User: What surface of this bacterial ester cyclase does the 84-residue minibinder cover?

Target: MGDVMDTSKAVIQRFNREVIENGDMAAFAELVAPDFVNHSAPPGVSPGPDGFAGFFTGMLHPALSDIRVHIHEQIEENGKVVTRKTIEATHTGAFFGQPASGKRIAIHAMDIVVVRDGKYAEHWSCADLYGALAQIRAA

Starting binder: MDLREIEVFDDDGRRVAVLVADLERNRVVRQRPAPGLRIASAAAFRFRDGDRPRYIVMMNLLDDDGELVLTIRSIDENIRVRPL

This is the structural model for those sequences.
Amino acid sequence: MGDVMDTSKAVIQRFNREVIENGDMAAFAELVAPDFVNHSAPPGVSPGPDGFAGFFTGMLHPALSDIRVHIHEQIEENGKVVTRKTIEATHTGAFFGQPASGKRIAIHAMDIVVVRDGKYAEHWSCADLYGALAQIRAA
Amino acid sequence: MDLREIEVFDDDGRRVAVLVADLERNRVVRQRPAPGLRIASAAAFRFRDGDRPRYIVMMNLLDDDGELVLTIRSIDENIRVRPL
């Protein structure tokens, strides 16, 4: 019983390392359920796995290099896990209208993931984009 | 039915929003931003961490011009939760 709760946190830690840090989209396919729903998908973006994958391949990884994820805290109840984290990266491509700056930036984020049968089933997130853009724009 | 009123504060202690949430269904039912702000998104959750409840608020706030000016990522801090 305790192993199931640790397994949910471990799935999320693996996703942050293999997908977010390393850009491994084969790991994405393994770790994300086909019926996955992103409750935080932007308007006009599919809330399913393809929309979620497209955030990484189409936005995050083209814009940011040398990505390191620092997980600060995780709280779990029955396969639902909140993760408070910082995504640290070098700004090497276009990012929300800002051309590459070469700066090292920190994006403070929180997500909630429902892990079901060892896979991402549901996802909510909030990231401090305002703070990240302020870092890019600073003189 | 577990409706809670959640007051949300910035790091300076200013109240930036009041939410009413159904924490059994993880749904914000009603939301009232402080003057000069608009809520672009809000989510509220209750987690059990052992015997202790932990309250999670995620919120994006815009100014009157529609610019993102504040992001709330709270685990218990900067919020006050009470029964409605």

Expert: Mostly β-strands. Binder strands 4 to 6 lie against the target's nonpolar Ile75, Val82, Met110, Ile112, Trp124 and Cys126, alongside its charged Glu73, Glu77, Lys80 and Asp128. All structures and outcomes here are computed predictions, not measurements.

User: With that binder as the reference, what does p.Met59Val + p.Val69Asn do?

Expert: The variant scores below the reference. Before and after, binder position 59 (strand 5) only grazes target Cys126, and 69 (strand 6) target Tyr130, so contacts don't explain the drop.

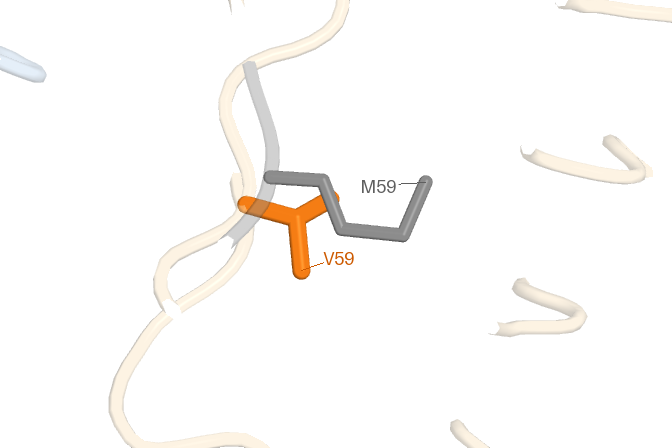
Binder p.Met59Val, old side chain gray and new orange; target residues, blue in other close-ups, are too distant to draw. The close-ups each come from a single predicted structure, whose polar contacts are dashed; only those that persist from model to model count as bonds in the text.

User: And p.Met58Leu, in strand 5?

Expert: Predicted affinity increases, and this becomes the reference. Leucine keeps methionine's contacts with target Met110, Ile112, Trp124, Ser125 and Cys126. Being less flexible, it may fill the same nonpolar space at a lower cost in ordering.

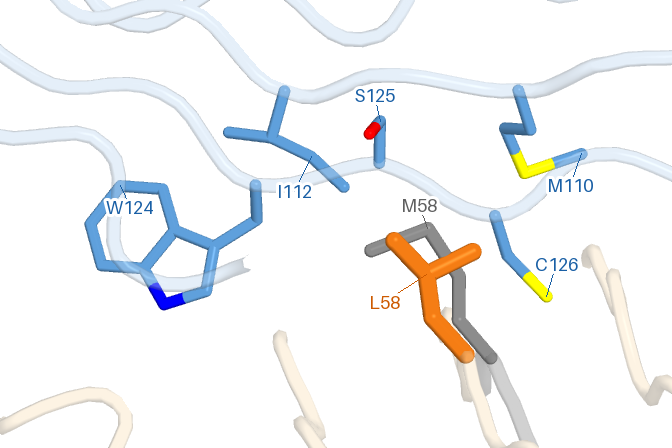
Binder p.Met58Leu with target Met110, Ile112 and Trp124 to Cys126.

User: What about p.Arg73Gly, in strand 6?

Expert: It is predicted to be deleterious. Arginine rests against target His108, Ala109, Met110 and Cys126, whereas glycine just brushes Met110. Removing the side chain probably leaves that patch uncovered.

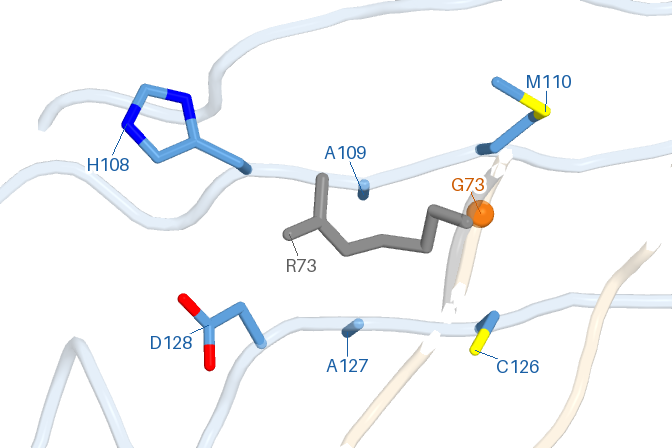
Binder p.Arg73Gly with target His108 to Met110 and Cys126 to Asp128.

User: How does p.Arg48Gln + p.Ser74Glu fare?

Expert: It is inferior by the score. In strand 4, binder position 48 trades packing against target Glu77 for a backbone hydrogen bond. In strand 6, position 74 loses its faint touch on target Met110, and binder Arg73 leaves target Cys126. Both substitutions make the binder more negative near an acidic surface, but their effects can't be separated.

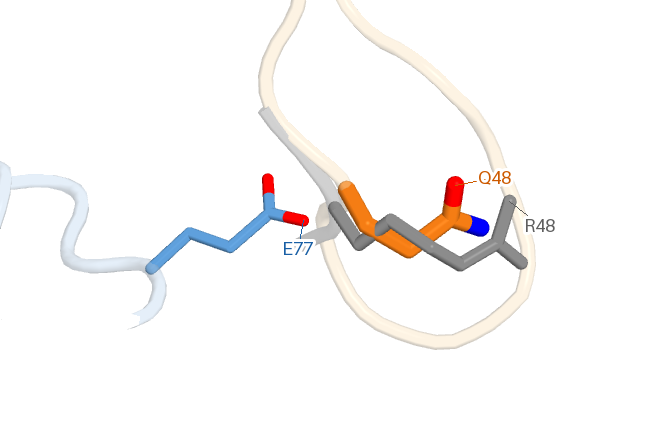
Binder p.Arg48Gln with target Glu77.

User: What happens with p.Leu58Tyr?

Expert: Predicted affinity decreases sharply. Leucine nestles among target Met110, Ile112 and Trp124, but with tyrosine no reliable binding arrangement emerges. The large, hydroxyl-bearing ring probably doesn't fit.

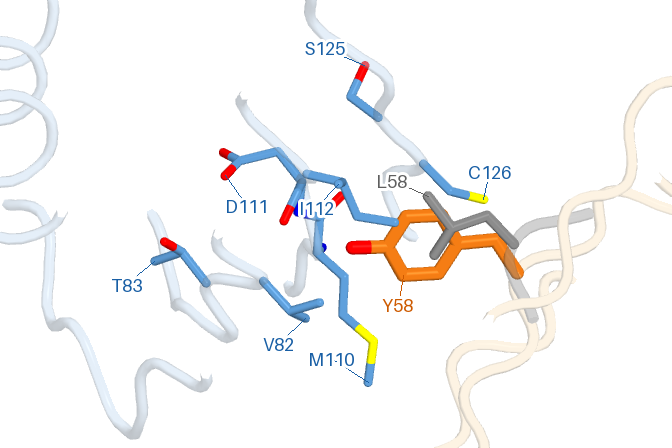
Binder p.Leu58Tyr with target residues including Val82, Met110, Ile112 and Cys126.

User: And p.Thr71Arg, in strand 6?

Expert: This scores far below the reference. Threonine sits against target Cys126 and Asp128; arginine only skims Cys126. The binder shifts, its Phe47 leaving target Val81 and its Arg73 leaving target Ala109 and Met110. Despite the nearby acid, the spot seems too tight for arginine.

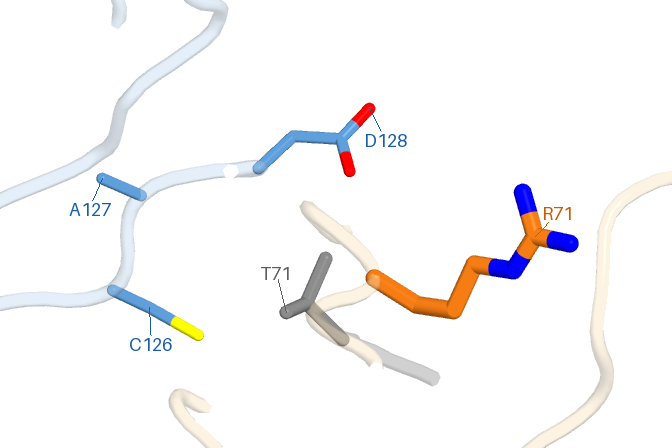
Binder p.Thr71Arg with target Cys126, Ala127 and Asp128.

User: What does p.Arg48Lys do?

Expert: It is predicted to be neutral, so arginine stays. Packing against target Glu77 gives way to a backbone hydrogen bond, as with glutamine, but lysine retains the positive charge. Either basic residue appears acceptable.

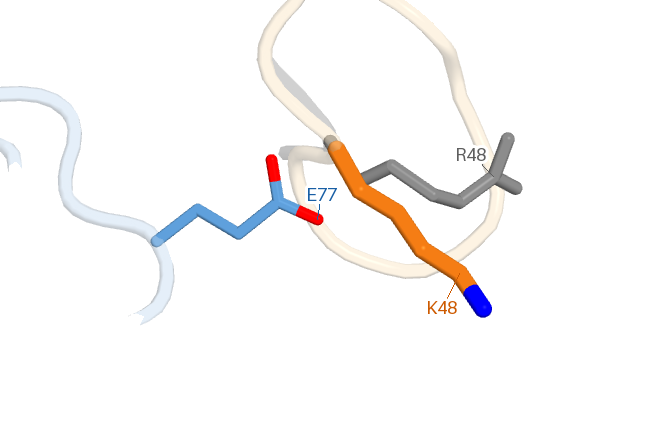
Binder p.Arg48Lys with target Glu77.

User: How about p.Arg73Asp?

Expert: It is computed to be highly unfavorable. Of arginine's contacts with target His108, Ala109, Met110 and Cys126, only a trace at Met110 survives, and binder Thr71 loses target Cys126. Aspartate is short like glycine and also brings negative charge near target Asp128, which may explain the larger penalty.

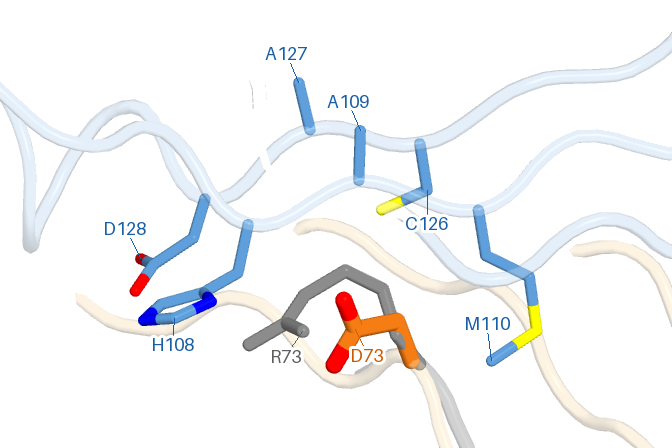
Binder p.Arg73Asp with target His108 to Met110 and Cys126 to Asp128.

User: And p.Phe47His + p.Leu58Tyr?

Expert: The pair is far inferior by the score. Binder Phe47, in strand 4, normally covers target Ile75, Glu76, Lys80, Val81, Val82 and Ile112, but now the binder cannot be placed with confidence. Tyrosine does that alone, so histidine's effect is unknown.

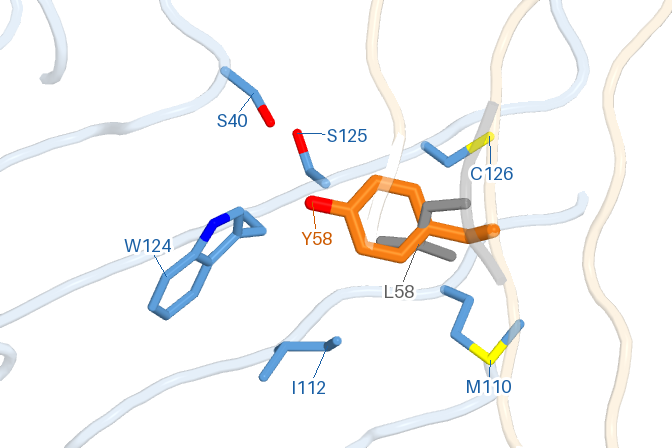
Binder p.Leu58Tyr with target residues including Ser40, Met110, Ile112 and Trp124.

User: What about p.Ala43Asp, in strand 4?

Expert: It is predicted to be beneficial, and joins Leu58 in the reference. Alanine hardly reaches target Trp124, while the longer aspartate lies against it. The added contact plausibly helps, though no role for the charge is evident.

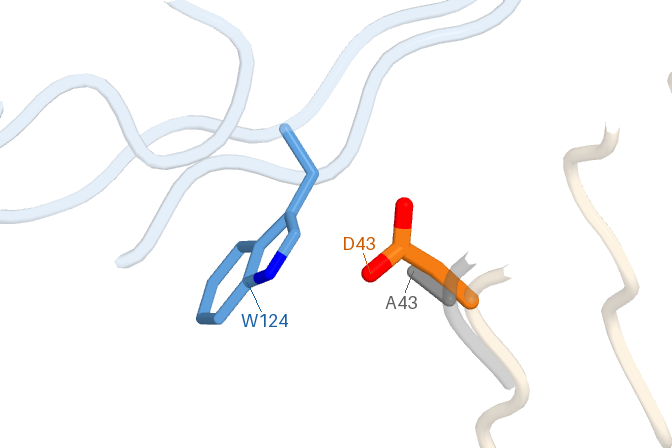
Binder p.Ala43Asp with target Trp124.

User: How does p.Arg46Lys + p.Ile75Glu compare?

Expert: It scores below the reference. Binder position 46, in strand 4, grazes target Glu77 either way. In strand 6, binder Ile75 gives up packing with target Ile75 and Met110, and its replacement approaches the like-charged target Glu73, as does binder Asp49. Repulsion may outweigh a new hydrogen bond from binder Asn26 to target Lys80, though neither substitution is isolated here.

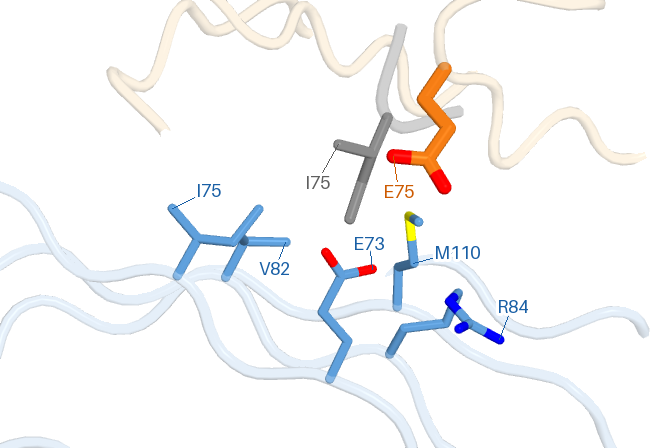
Binder p.Ile75Glu with target Glu73, Ile75, Val82, Arg84 and Met110.

User: And p.Phe45His + p.Arg54Lys?

Expert: Predicted affinity is essentially unchanged, and the reference stands. In strand 4, binder His45 keeps phenylalanine's contacts with target Ile112 and Trp124 and adds a hydrogen bond to target Lys80. In strand 5, binder Lys54 loses arginine's salt bridge to target Glu73 and most contact with target Ile75. Gain and loss may cancel.

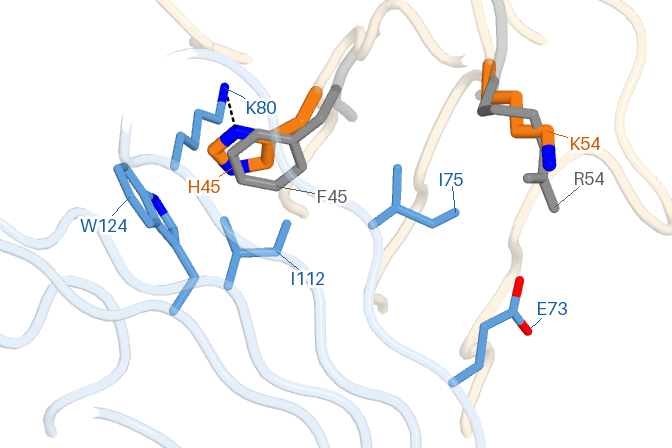
Binder p.Phe45His + p.Arg54Lys with target Glu73, Ile75, Lys80, Ile112 and Trp124.

User: What comes of p.Phe47Pro + p.Arg48Phe?

Expert: The variant scores far below the reference. Binder Pro47 keeps target Val82 and Ile112 but loses Ile75 and Val81, while binder Phe48 spreads from target Glu77 onto Ile75 and Val82, among others. The binder moves, breaking its Arg54 salt bridge to target Glu73. Proline may distort the strand, but either substitution could be responsible.

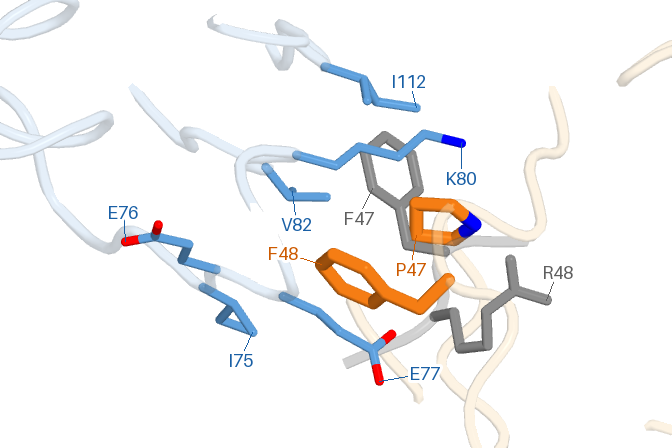
Binder p.Phe47Pro + p.Arg48Phe, old binder overlaid on the new pose, with target residues including Ile75, Glu77 and Val82.

User: What does p.Ile75Glu do alone?

Expert: Predicted affinity decreases steeply. Isoleucine's packing with target Ile75 and Met110 vanishes, glutamate finds no stable partner, and binder Asp49 leaves target Ile75 and nears Glu73. An acid seems ill suited to this nonpolar patch with its acidic neighbor. Why the drop is milder alongside p.Arg46Lys is unclear.

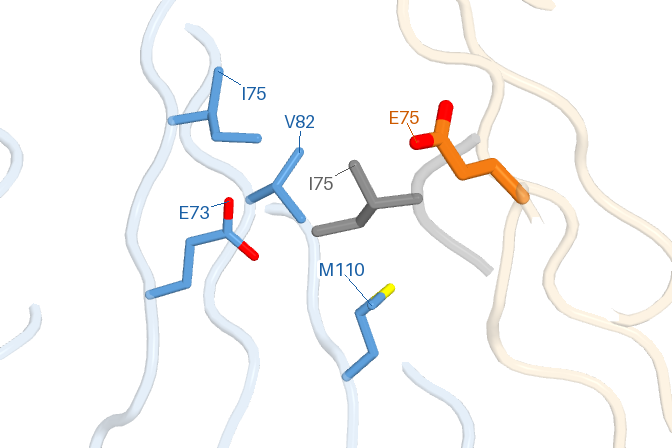
Binder p.Ile75Glu with target Glu73, Ile75, Val82 and Met110.

User: And p.Arg54Gln?

Expert: It is predicted to be strongly deleterious. Glutamine keeps neither the salt bridge to target Glu73 nor the packing with target Ile75, and binder Phe47 slips off target Val81 and Ile112. The lysine variant also lacks the bridge yet holds level, so positive charge itself may matter, unless its His45 compensates.

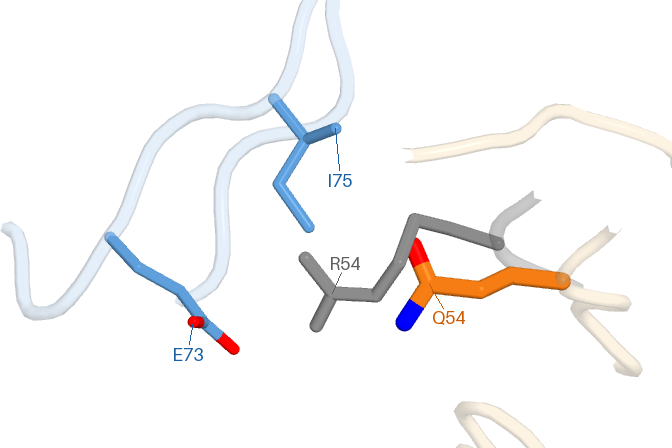
Binder p.Arg54Gln with target Glu73 and Ile75.

User: How about p.Phe47Asn?

Expert: It is far inferior by the score. Asparagine hydrogen-bonds to target Lys80 and the backbone of target Ile75, but gives up the ring's packing with target Ile75, Val81, Val82 and Ile112. Binder Thr71 and Arg73 also lose target Asp128. Polar bonds apparently cannot replace the buried nonpolar surface.

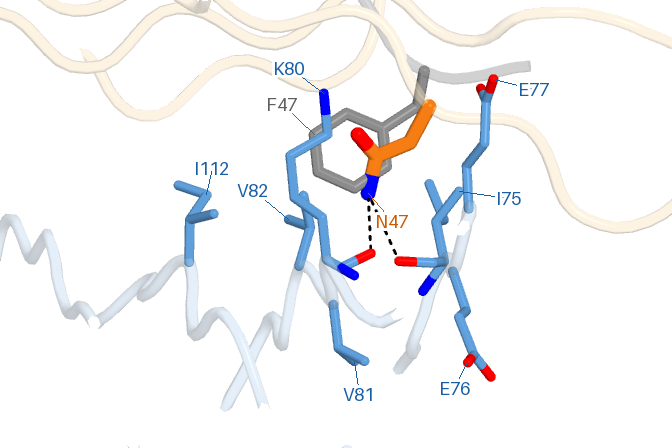
Binder p.Phe47Asn with target residues including Ile75, Lys80, Val82 and Ile112.

User: And p.Leu58Ile + p.Arg73Leu?

Expert: The pair is computed to be favorable and becomes the reference. Binder Ile58 keeps target Met110, Trp124, Ser125 and Cys126 but loses Ile112. Binder Leu73 covers target His108, Ala109, Met110 and Cys126, without the salt bridge to Asp128 that arginine makes in the preceding reference. Binder Asn26 gains target Lys80 and Trp124. Position 73 seems to need packing more than charge, although neither substitution can be credited alone.

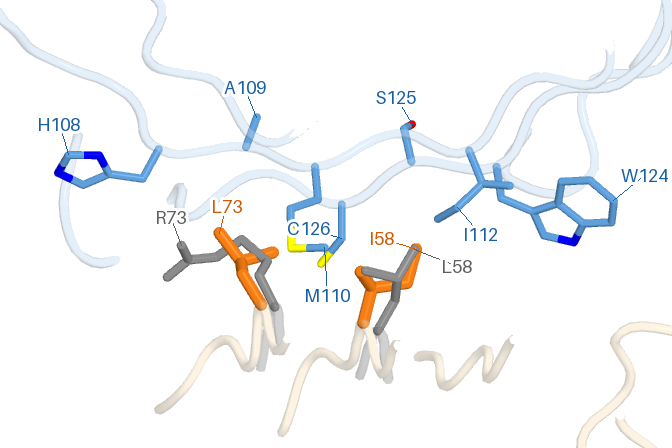
Binder p.Leu58Ile + p.Arg73Leu with target residues including His108, Met110, Trp124 and Cys126.

User: Which design is best overall, and what does this target want?

Expert: That last variant, p.Ala43Asp + p.Met58Ile + p.Arg73Leu relative to the start. It scores far above the starting binder, with a confidently predicted interface.

Final binder: MDLREIEVFDDDGRRVAVLVADLERNRVVRQRPAPGLRIASADAFRFRDGDRPRYIVIMNLLDDDGELVLTILSIDENIRVRPL

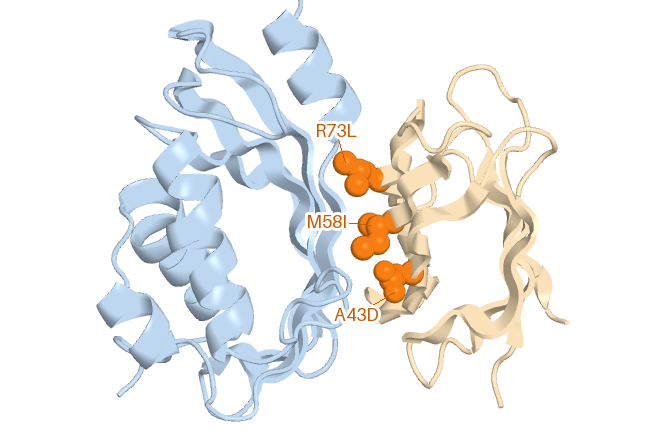
The final complex, target pale blue and binder pale orange, with side chains differing from the start as orange spheres.

The predictions favor a nonpolar center on the binder: phenylalanine at 47 over target Val82, leucine or isoleucine at 58 against target Met110 and Trp124, and isoleucine at 75 against target Ile75. Binder position 73 appears to need enough side chain to cover target His108 to Met110, as leucine or arginine provides.

Around that center, they favor binder Arg54 by target Glu73, a basic residue at 48 by target Glu77, compact Thr71 by target Asp128, and Asp43 and a ring at 45 against target Trp124. On the binder, they argue against tyrosine at 58, arginine at 71, glycine at 73, acids at 73 or 75, glutamine at 54, and trading the Phe47 ring for a small polar side chain.